The target is a plasmid stabilization system protein from Hyphomicrobiales.

Target sequence: MKLVFDDQALADIENIFRWISQDNAAAAKAVVDRLLGSIELLISFPLIGRVGRESGTFEWVVPRLPYIVVYEIHQHADQVLITAVFHGAQDRSRDTEDSE

Starting antibody Fv, numbered sequentially along each chain: VH: QVQLVQSGAEVKKPGSSVKVSCKASGGTLRNLNINWVRQAPGQGLEWMGGISLDYGIPNYAQKFQGRVTITADKSTSTAYMELSSLRSEDTAVYYCARLRNDEETGGVLMDVWGQGTTVTVSS VL: QSVLTQPPSASGTPGQRVTISCSGSSSLMNNGLLNWYQQLPGTAPKLLIYDDDYRPSGVPDRFSGSKSGTSASLAISGLQSEDEADYYCAAITSSSDGVVFGGGIKLTVL

Folding the sequences together gives this model.
Amino acid sequence: MKLVFDDQALADIENIFRWISQDNAAAAKAVVDRLLGSIELLISFPLIGRVGRESGTFEWVVPRLPYIVVYEIHQHADQVLITAVFHGAQDRSRDTEDSE
Amino acid sequence: QVQLVQSGAEVKKPGSSVKVSCKASGGTLRNLNINWVRQAPGQGLEWMGGISLDYGIPNYAQKFQGRVTITADKSTSTAYMELSSLRSEDTAVYYCARLRNDEETGGVLMDVWGQGTTVTVSS
Amino acid sequence: QSVLTQPPSASGTPGQRVTISCSGSSSLMNNGLLNWYQQLPGTAPKLLIYDDDYRPSGVPDRFSGSKSGTSASLAISGLQSEDEADYYCAAITSSSDGVVFGGGIKLTVL
Repeated sequence: MKLVFDDQALADIENIFRWISQDNAAAAKAVVDRLLGSIELLISFPLIGRVGRESGTFEWVVPRLPYIVVYEIHQHADQVLITAVFHGAQDRSRDTEDSE
Repeated sequence: QVQLVQSGAEVKKPGSSVKVSCKASGGTLRNLNINWVRQAPGQGLEWMGGISLDYGIPNYAQKFQGRVTITADKSTSTAYMELSSLRSEDTAVYYCARLRNDEETGGVLMDVWGQGTTVTVSS
Repeated sequence: QSVLTQPPSASGTPGQRVTISCSGSSSLMNNGLLNWYQQLPGTAPKLLIYDDDYRPSGVPDRFSGSKSGTSASLAISGLQSEDEADYYCAAITSSSDGVVFGGGIKLTVL
């Protein structure tokens, strides 16, 4: 499958970069690079995410980052469409166990 | 807890096909992603591919592309791996395993394994 | 083609700490989720460590994982005779190889 980002997902990633860059531009780059590298796992394993809150979507908690990726699987187009990236603080309140 | 039970051992001739089953039972069977890993005698582990039981979308290791077919029967919670054009080097134990995401950490893991199915390819 | 490299064997004595290594390319190790499996003779693999250093419930805390750069390690402290087994690192990857296993390392407990 190929990985495609919609405009909202690109804006979300850009906002993450901007938010972190206010304090540390090198850290912002490192976080975005890791986020994008982790999202690539959906190319090989598109069904590792849980069924998302919105109909037709999946949600995946990115390892070692506080982000949740929202995506759709378009099997006929052979693509995974990334539709949003958000901070998982609300879902992370349910994840209070020591995941560090 | 989810358990994976595989079909029994098989003896096959070169050029034939084998189809191994992996039935999931117990626990929550939603969003099961069943993957196949083989191990030739005295050798290491080798990933072959996998399938989602719910969505029936397979993925294949490049080495096996064109020879392996992985399918699912959602009604019986069973995955199948069929390997065609068998050769002696396909003699191995074939495992199925659940691949999942840990929703707490985001980690991806194969935590539940079937007992293995021995396939012997001999003339 | 993606490759994880492990030494073919290691040994230790009961009570000691042993470290088992695994290495790969930067692309494989940076973006792959690294897992460790124990395989006792005649049995299916058992997950010991996932996502570099997480230990599933039921795995003793004397097993620990780490990853730095292109190298990963499984450490076994308080070595026991039942730890004699084959150990595999594995990377869950975005490549067409999907899941990549190391060649395995035979641990002998003397």

All structures and binding effects here are model predictions, and experiments might show something different.

The first mutant carried VH S52N, in CDR-H2, where the serine only grazed target L47. The swap was computed to be favorable relative to the starting design. Asparagine rested against L47, and VH N33 gained a hydrogen bond to the backbone of that same target residue. The somewhat larger side chain probably filled a gap and helped seat the heavy chain against this target loop. This mutant became the reference, the best design so far and the base for further swaps.

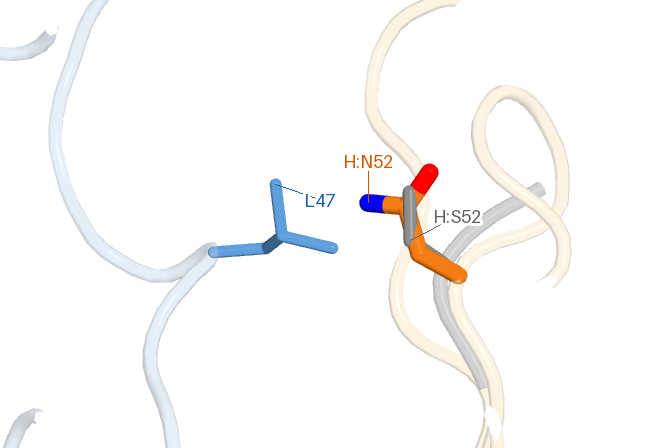
VH S52N beside target L47, with the old side chain in gray, the new one in orange and the target in blue. These views use one predicted model apiece and draw its polar contacts as dashes; a bond that most other predictions lack is treated as absent in the text.

In CDR-L1, VL L33W replaced a leucine that lay against target L41 and P63. This mutant ranked worse than the reference, and leucine stayed. Tryptophan kept both partners and also reached target S38 and W60, but VL V99 lost its contact with target F45. The bulky ring may have disturbed the neighboring packing, which would explain why touching more of the target did not help.

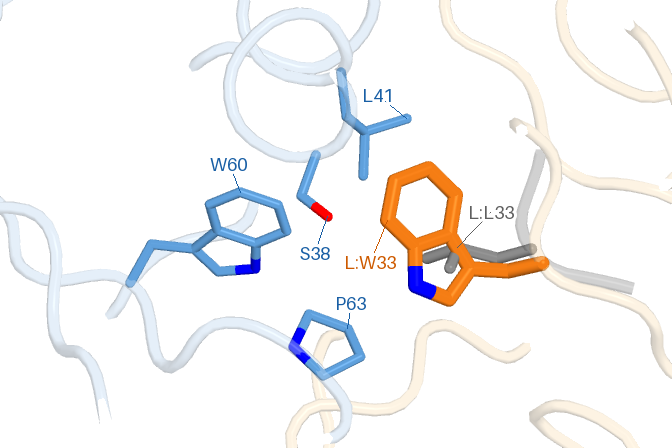
VL L33W with target S38, L41, W60 and P63.

VL N31W, in the same loop, changed an asparagine that brushed G37 and L41 on a target helix. The ranking was essentially unchanged, so the swap was not kept. Tryptophan lay along target D33, R34 and G37, while VL L33 lost its hold on target L41. The new contact with the helix may simply have offset the one given up.

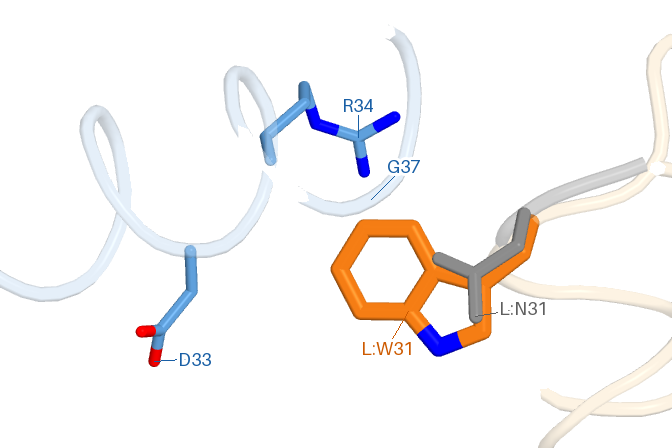
VL N31W with target D33, R34 and G37.

The CDR-L3 swap VL S94G removed the side chain of a serine that leaned on target E40 and formed a backbone hydrogen bond with target S44. The result was a predicted gain. Glycine preserved the hydrogen bond and gave up the E40 contact, while VL N31 settled against target G37. Since the bond needed no side chain, a smaller, more flexible residue may have let the loop fit the helix more comfortably. The swap joined VH S52N in the reference.

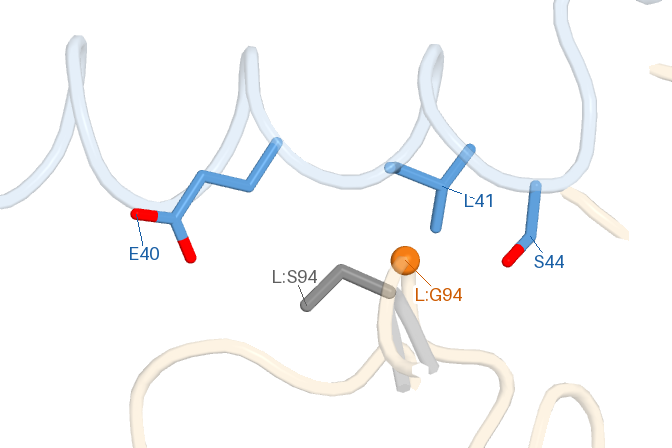
VL S94G with target E40, L41 and S44.

VH N101Q added one methylene to a CDR-H3 asparagine that sat against target I48. This mutant was expected to be a stronger binder than the reference. Glutamine instead contacted W60 and V61 on a target strand and formed a hydrogen bond to the V61 backbone. Around it, VH L99 picked up target I48, VH V108 met target W60, and VH E103 formed a salt bridge with target R50. The backbone hydrogen bond from VH G106 to target W60 was lost, as was the close fit of VL N31 against target G37. The extra length likely brought the amide within reach of the strand backbone, and the swap was carried forward with the earlier two.

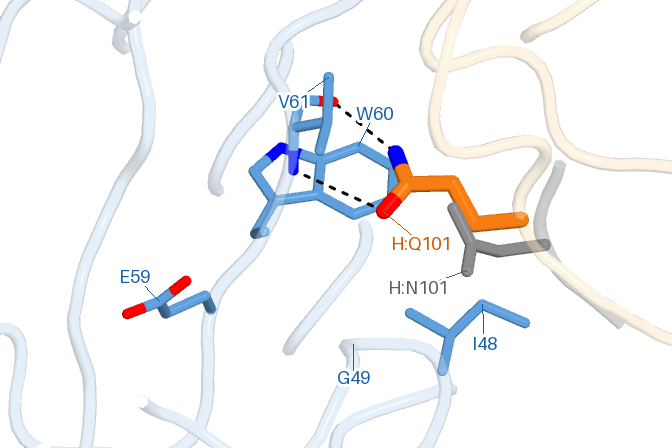
VH N101Q with target I48, G49, E59, W60 and V61.

Also in CDR-H3, VH L99M exchanged a leucine that now touched both F45 and I48 of the target. The swap was computed to be neutral, and leucine was retained. Methionine met the same two residues, suggesting that a flexible, unbranched side chain could cover this hydrophobic patch about as well as a branched one.

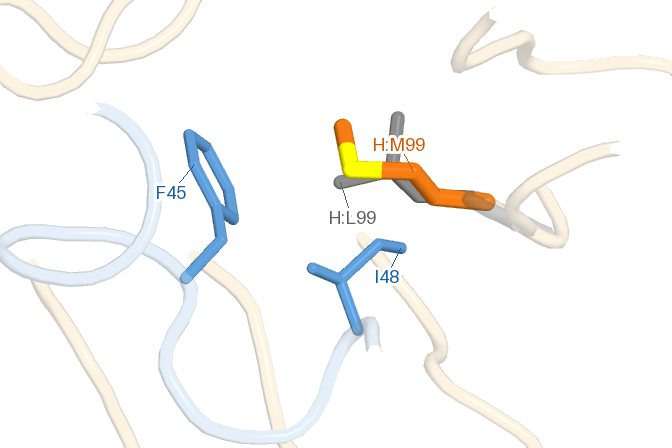
VH L99M with target F45 and I48.

VL N31T put threonine in place of the CDR-L1 asparagine, which in this reference only skimmed target G37. Neither a gain nor a loss was predicted, and the reference stood. Threonine made the same glancing contact, so there was probably little interaction for the change in shape to affect.

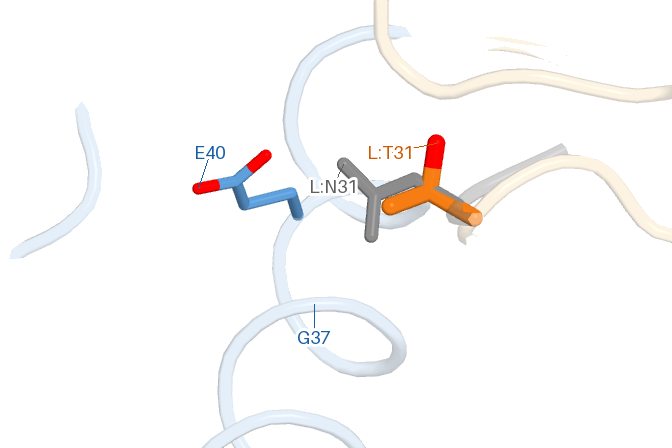
VL N31T with target G37 and E40.

In CDR-H1, VH N35D turned an amide at the fringe of target F45 into a carboxylate. The mutant ranked level with the reference and was set aside. Aspartate remained in marginal contact with F45. The two side chains are nearly identical in size, which may explain why the site tolerated the swap despite the added charge.

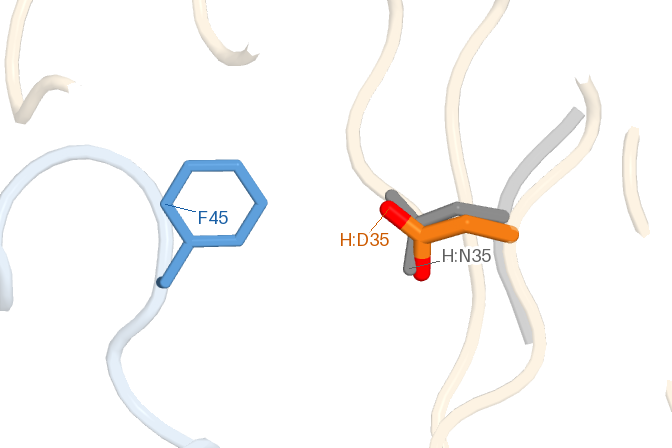
VH N35D with target F45.

VH I57L moved the branch point of a CDR-H2 side chain that rested on target L47 and Q75. Predicted binding stayed about the same, so isoleucine remained. Leucine held both contacts, and the site apparently made little distinction between two aliphatic residues of equal size.

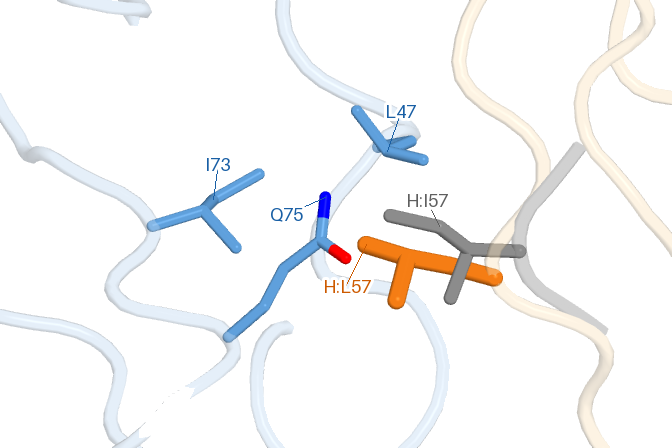
VH I57L with target L47, I73 and Q75.

With VH T105D, a negative charge entered CDR-H3 where threonine had lightly touched target P63 and R64. The computed effect was negligible, and the swap was not adopted. Aspartate made only faint contact with target V61, P63 and R64, and formed no salt bridge. Opposite charges need suitable distance and geometry to pair, and this position probably did not provide them.

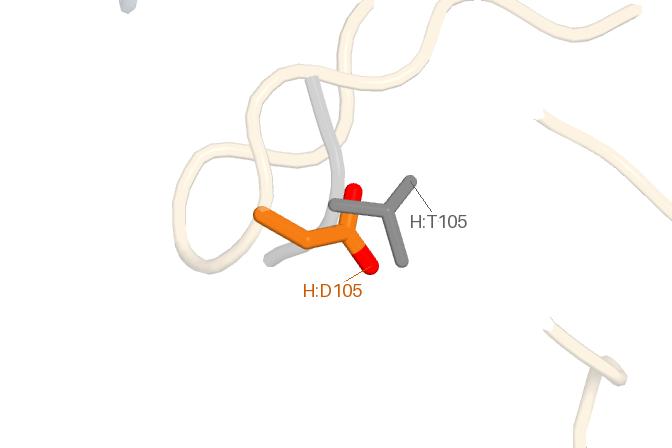
VH T105D, with no target residue near enough to be drawn.

VH N35W returned to the CDR-H1 asparagine at the edge of target F45. This swap was computed to be unfavorable, leaving the reference as it was. Tryptophan did make fuller contact with F45, so the contacts alone did not explain the result. One possibility is crowding, since VH W47, VH L99 and VL I92 already surrounded that target ring, and the compact aspartate had been tolerated here.

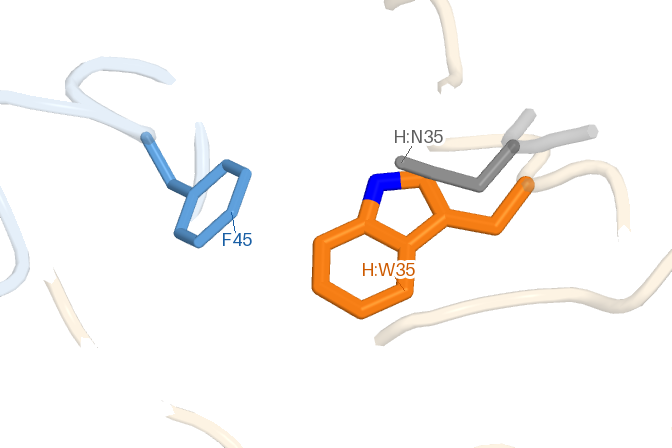
VH N35W with target F45.

In CDR-L3, VL I92W replaced an isoleucine that pressed against target F45. A predicted loss followed, and isoleucine was kept. Tryptophan still contacted F45 and VL V99 joined it there, but VL Y54 came away from target R64. Making room for the large ring may have shifted the light chain enough to cost a contact elsewhere in the interface.

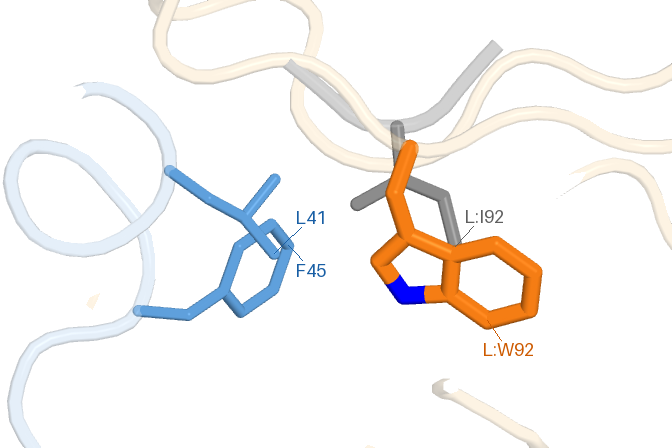
VL I92W with target L41 and F45.

VL N31S shortened the CDR-L1 asparagine that had only a slight contact with target G37. The mutant ranked alongside the reference and was not taken forward. Serine had no consistent partner on the target. Together with the tryptophan and threonine results, this suggested that the position contributed little to predicted binding.

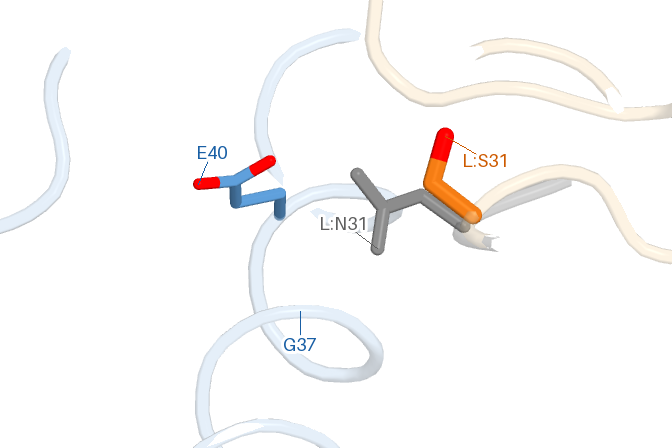
VL N31S with target G37 and E40.

VH E103Q removed the charge from a CDR-H3 glutamate that lay against target R50 and formed a salt bridge with it. The mutant was expected to bind about as well as the reference, which kept its glutamate. Glutamine stayed against R50 and made a hydrogen bond in place of the salt bridge. Charged groups are costly to take out of water, so the neutral pairing may have been worth about as much overall.

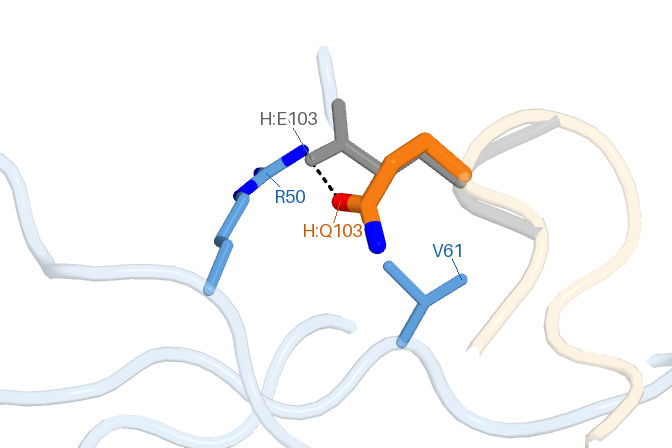
VH E103Q with target R50 and V61.

VH L99F introduced an aromatic ring where the CDR-H3 leucine contacted target F45 and I48. The ranking hardly moved, and leucine again stayed. Phenylalanine covered the same pair, as methionine had. The position seemed to accept hydrophobic side chains of several shapes, with no evident bonus for placing one ring beside another.

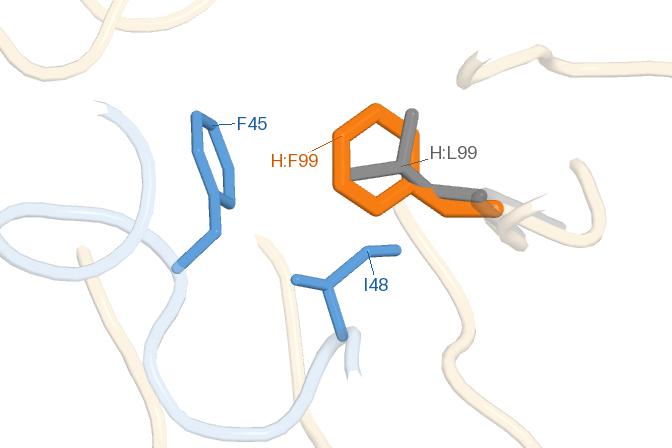
VH L99F with target F45 and I48.

VH Q101L put a nonpolar side chain in place of the glutamine that touched target W60 and V61 and hydrogen bonded to the V61 backbone. The predicted loss was large, and the swap was rejected. Leucine contacted target I48 and W60, but its side chain could not supply the hydrogen bond. VH N31 also lost its bond to the backbone of target G49, VH V108 left target W60, and VL L33 left target L41. The backbone bond from VH G106 to target W60 returned, along with the fit of VL N31 against target G37, without making up the difference. As both asparagine and leucine ranked below glutamine, this site probably called for reach and a polar tip together.

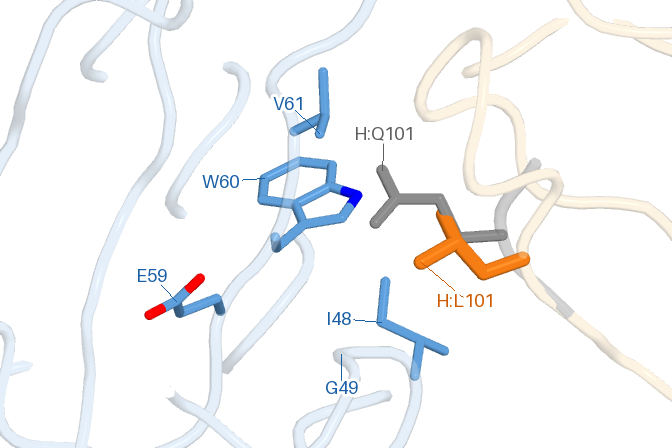
VH Q101L with target I48, G49, E59, W60 and V61.

VL L33N placed a polar amide where the CDR-L1 leucine lay against target L41 and P63. No appreciable change was computed, and the reference was retained. Asparagine only brushed those two residues, while VH V108 gained a contact with target L41, perhaps compensating. Set beside the tryptophan result, this suggested that the position was more sensitive to added bulk than to lost hydrophobicity.

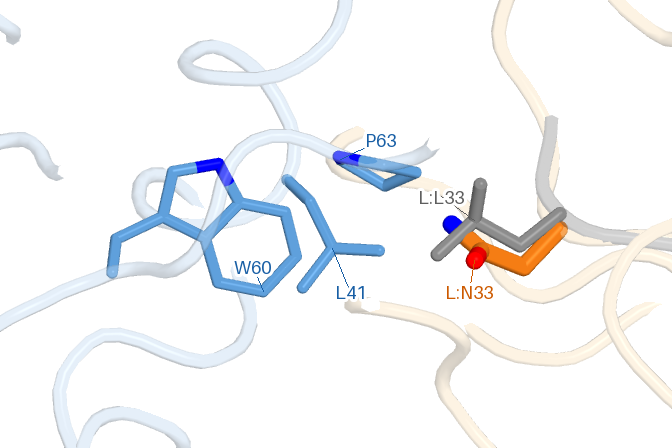
VL L33N with target L41, W60 and P63.

The best design of the series combined VH S52N, VH N101Q and VL S94G. It ranked far better than the starting design, and its interface was predicted with confidence.

Best design: VH: QVQLVQSGAEVKKPGSSVKVSCKASGGTLRNLNINWVRQAPGQGLEWMGGINLDYGIPNYAQKFQGRVTITADKSTSTAYMELSSLRSEDTAVYYCARLRQDEETGGVLMDVWGQGTTVTVSS VL: QSVLTQPPSASGTPGQRVTISCSGSSSLMNNGLLNWYQQLPGTAPKLLIYDDDYRPSGVPDRFSGSKSGTSASLAISGLQSEDEADYYCAAITGSSDGVVFGGGIKLTVL

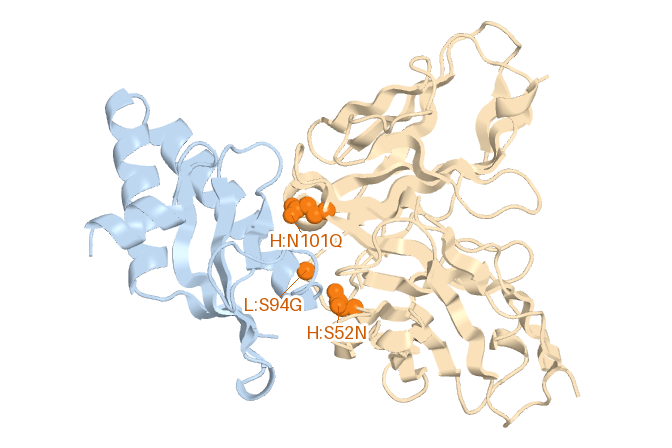
The whole final complex, with the target in pale blue, the binder in pale orange and the side chains that differ from the start as orange spheres.

Against this target, the predictions favored a hydrophobic center bordered by well-placed hydrogen bonds. The target loop bearing F45, L47 and I48 formed that center: VH W47, VH L99 and VL I92 met F45, VH N52, Y55 and I57 met L47, and VH L99 and V108 met I48. Leucine, methionine and phenylalanine served equally at VH 99, as did isoleucine and leucine at VH 57.

The clearest preference was for glutamine at VH 101, long and polar enough to bond to the backbone of target V61. Asparagine was favored over serine at VH 52, and glycine over serine at VL 94, where the backbone joined that of VL S95 in holding target S44. VH N31, N33 and N59 added bonds to the target backbone, and VL D51, D53 and Y54 gathered around target R64, though none of these was varied. Target R50 accepted either glutamate or glutamine at VH 103.

The predictions argued against leucine at VH 101 above all, and against tryptophan at VL 33, VL 92 and VH 35, while the swaps at VL 31 and VH 105 offered nothing. Overall, they favored small adjustments in length and flexibility that made or preserved hydrogen bonds involving the backbone, rather than large rings added to an already occupied surface.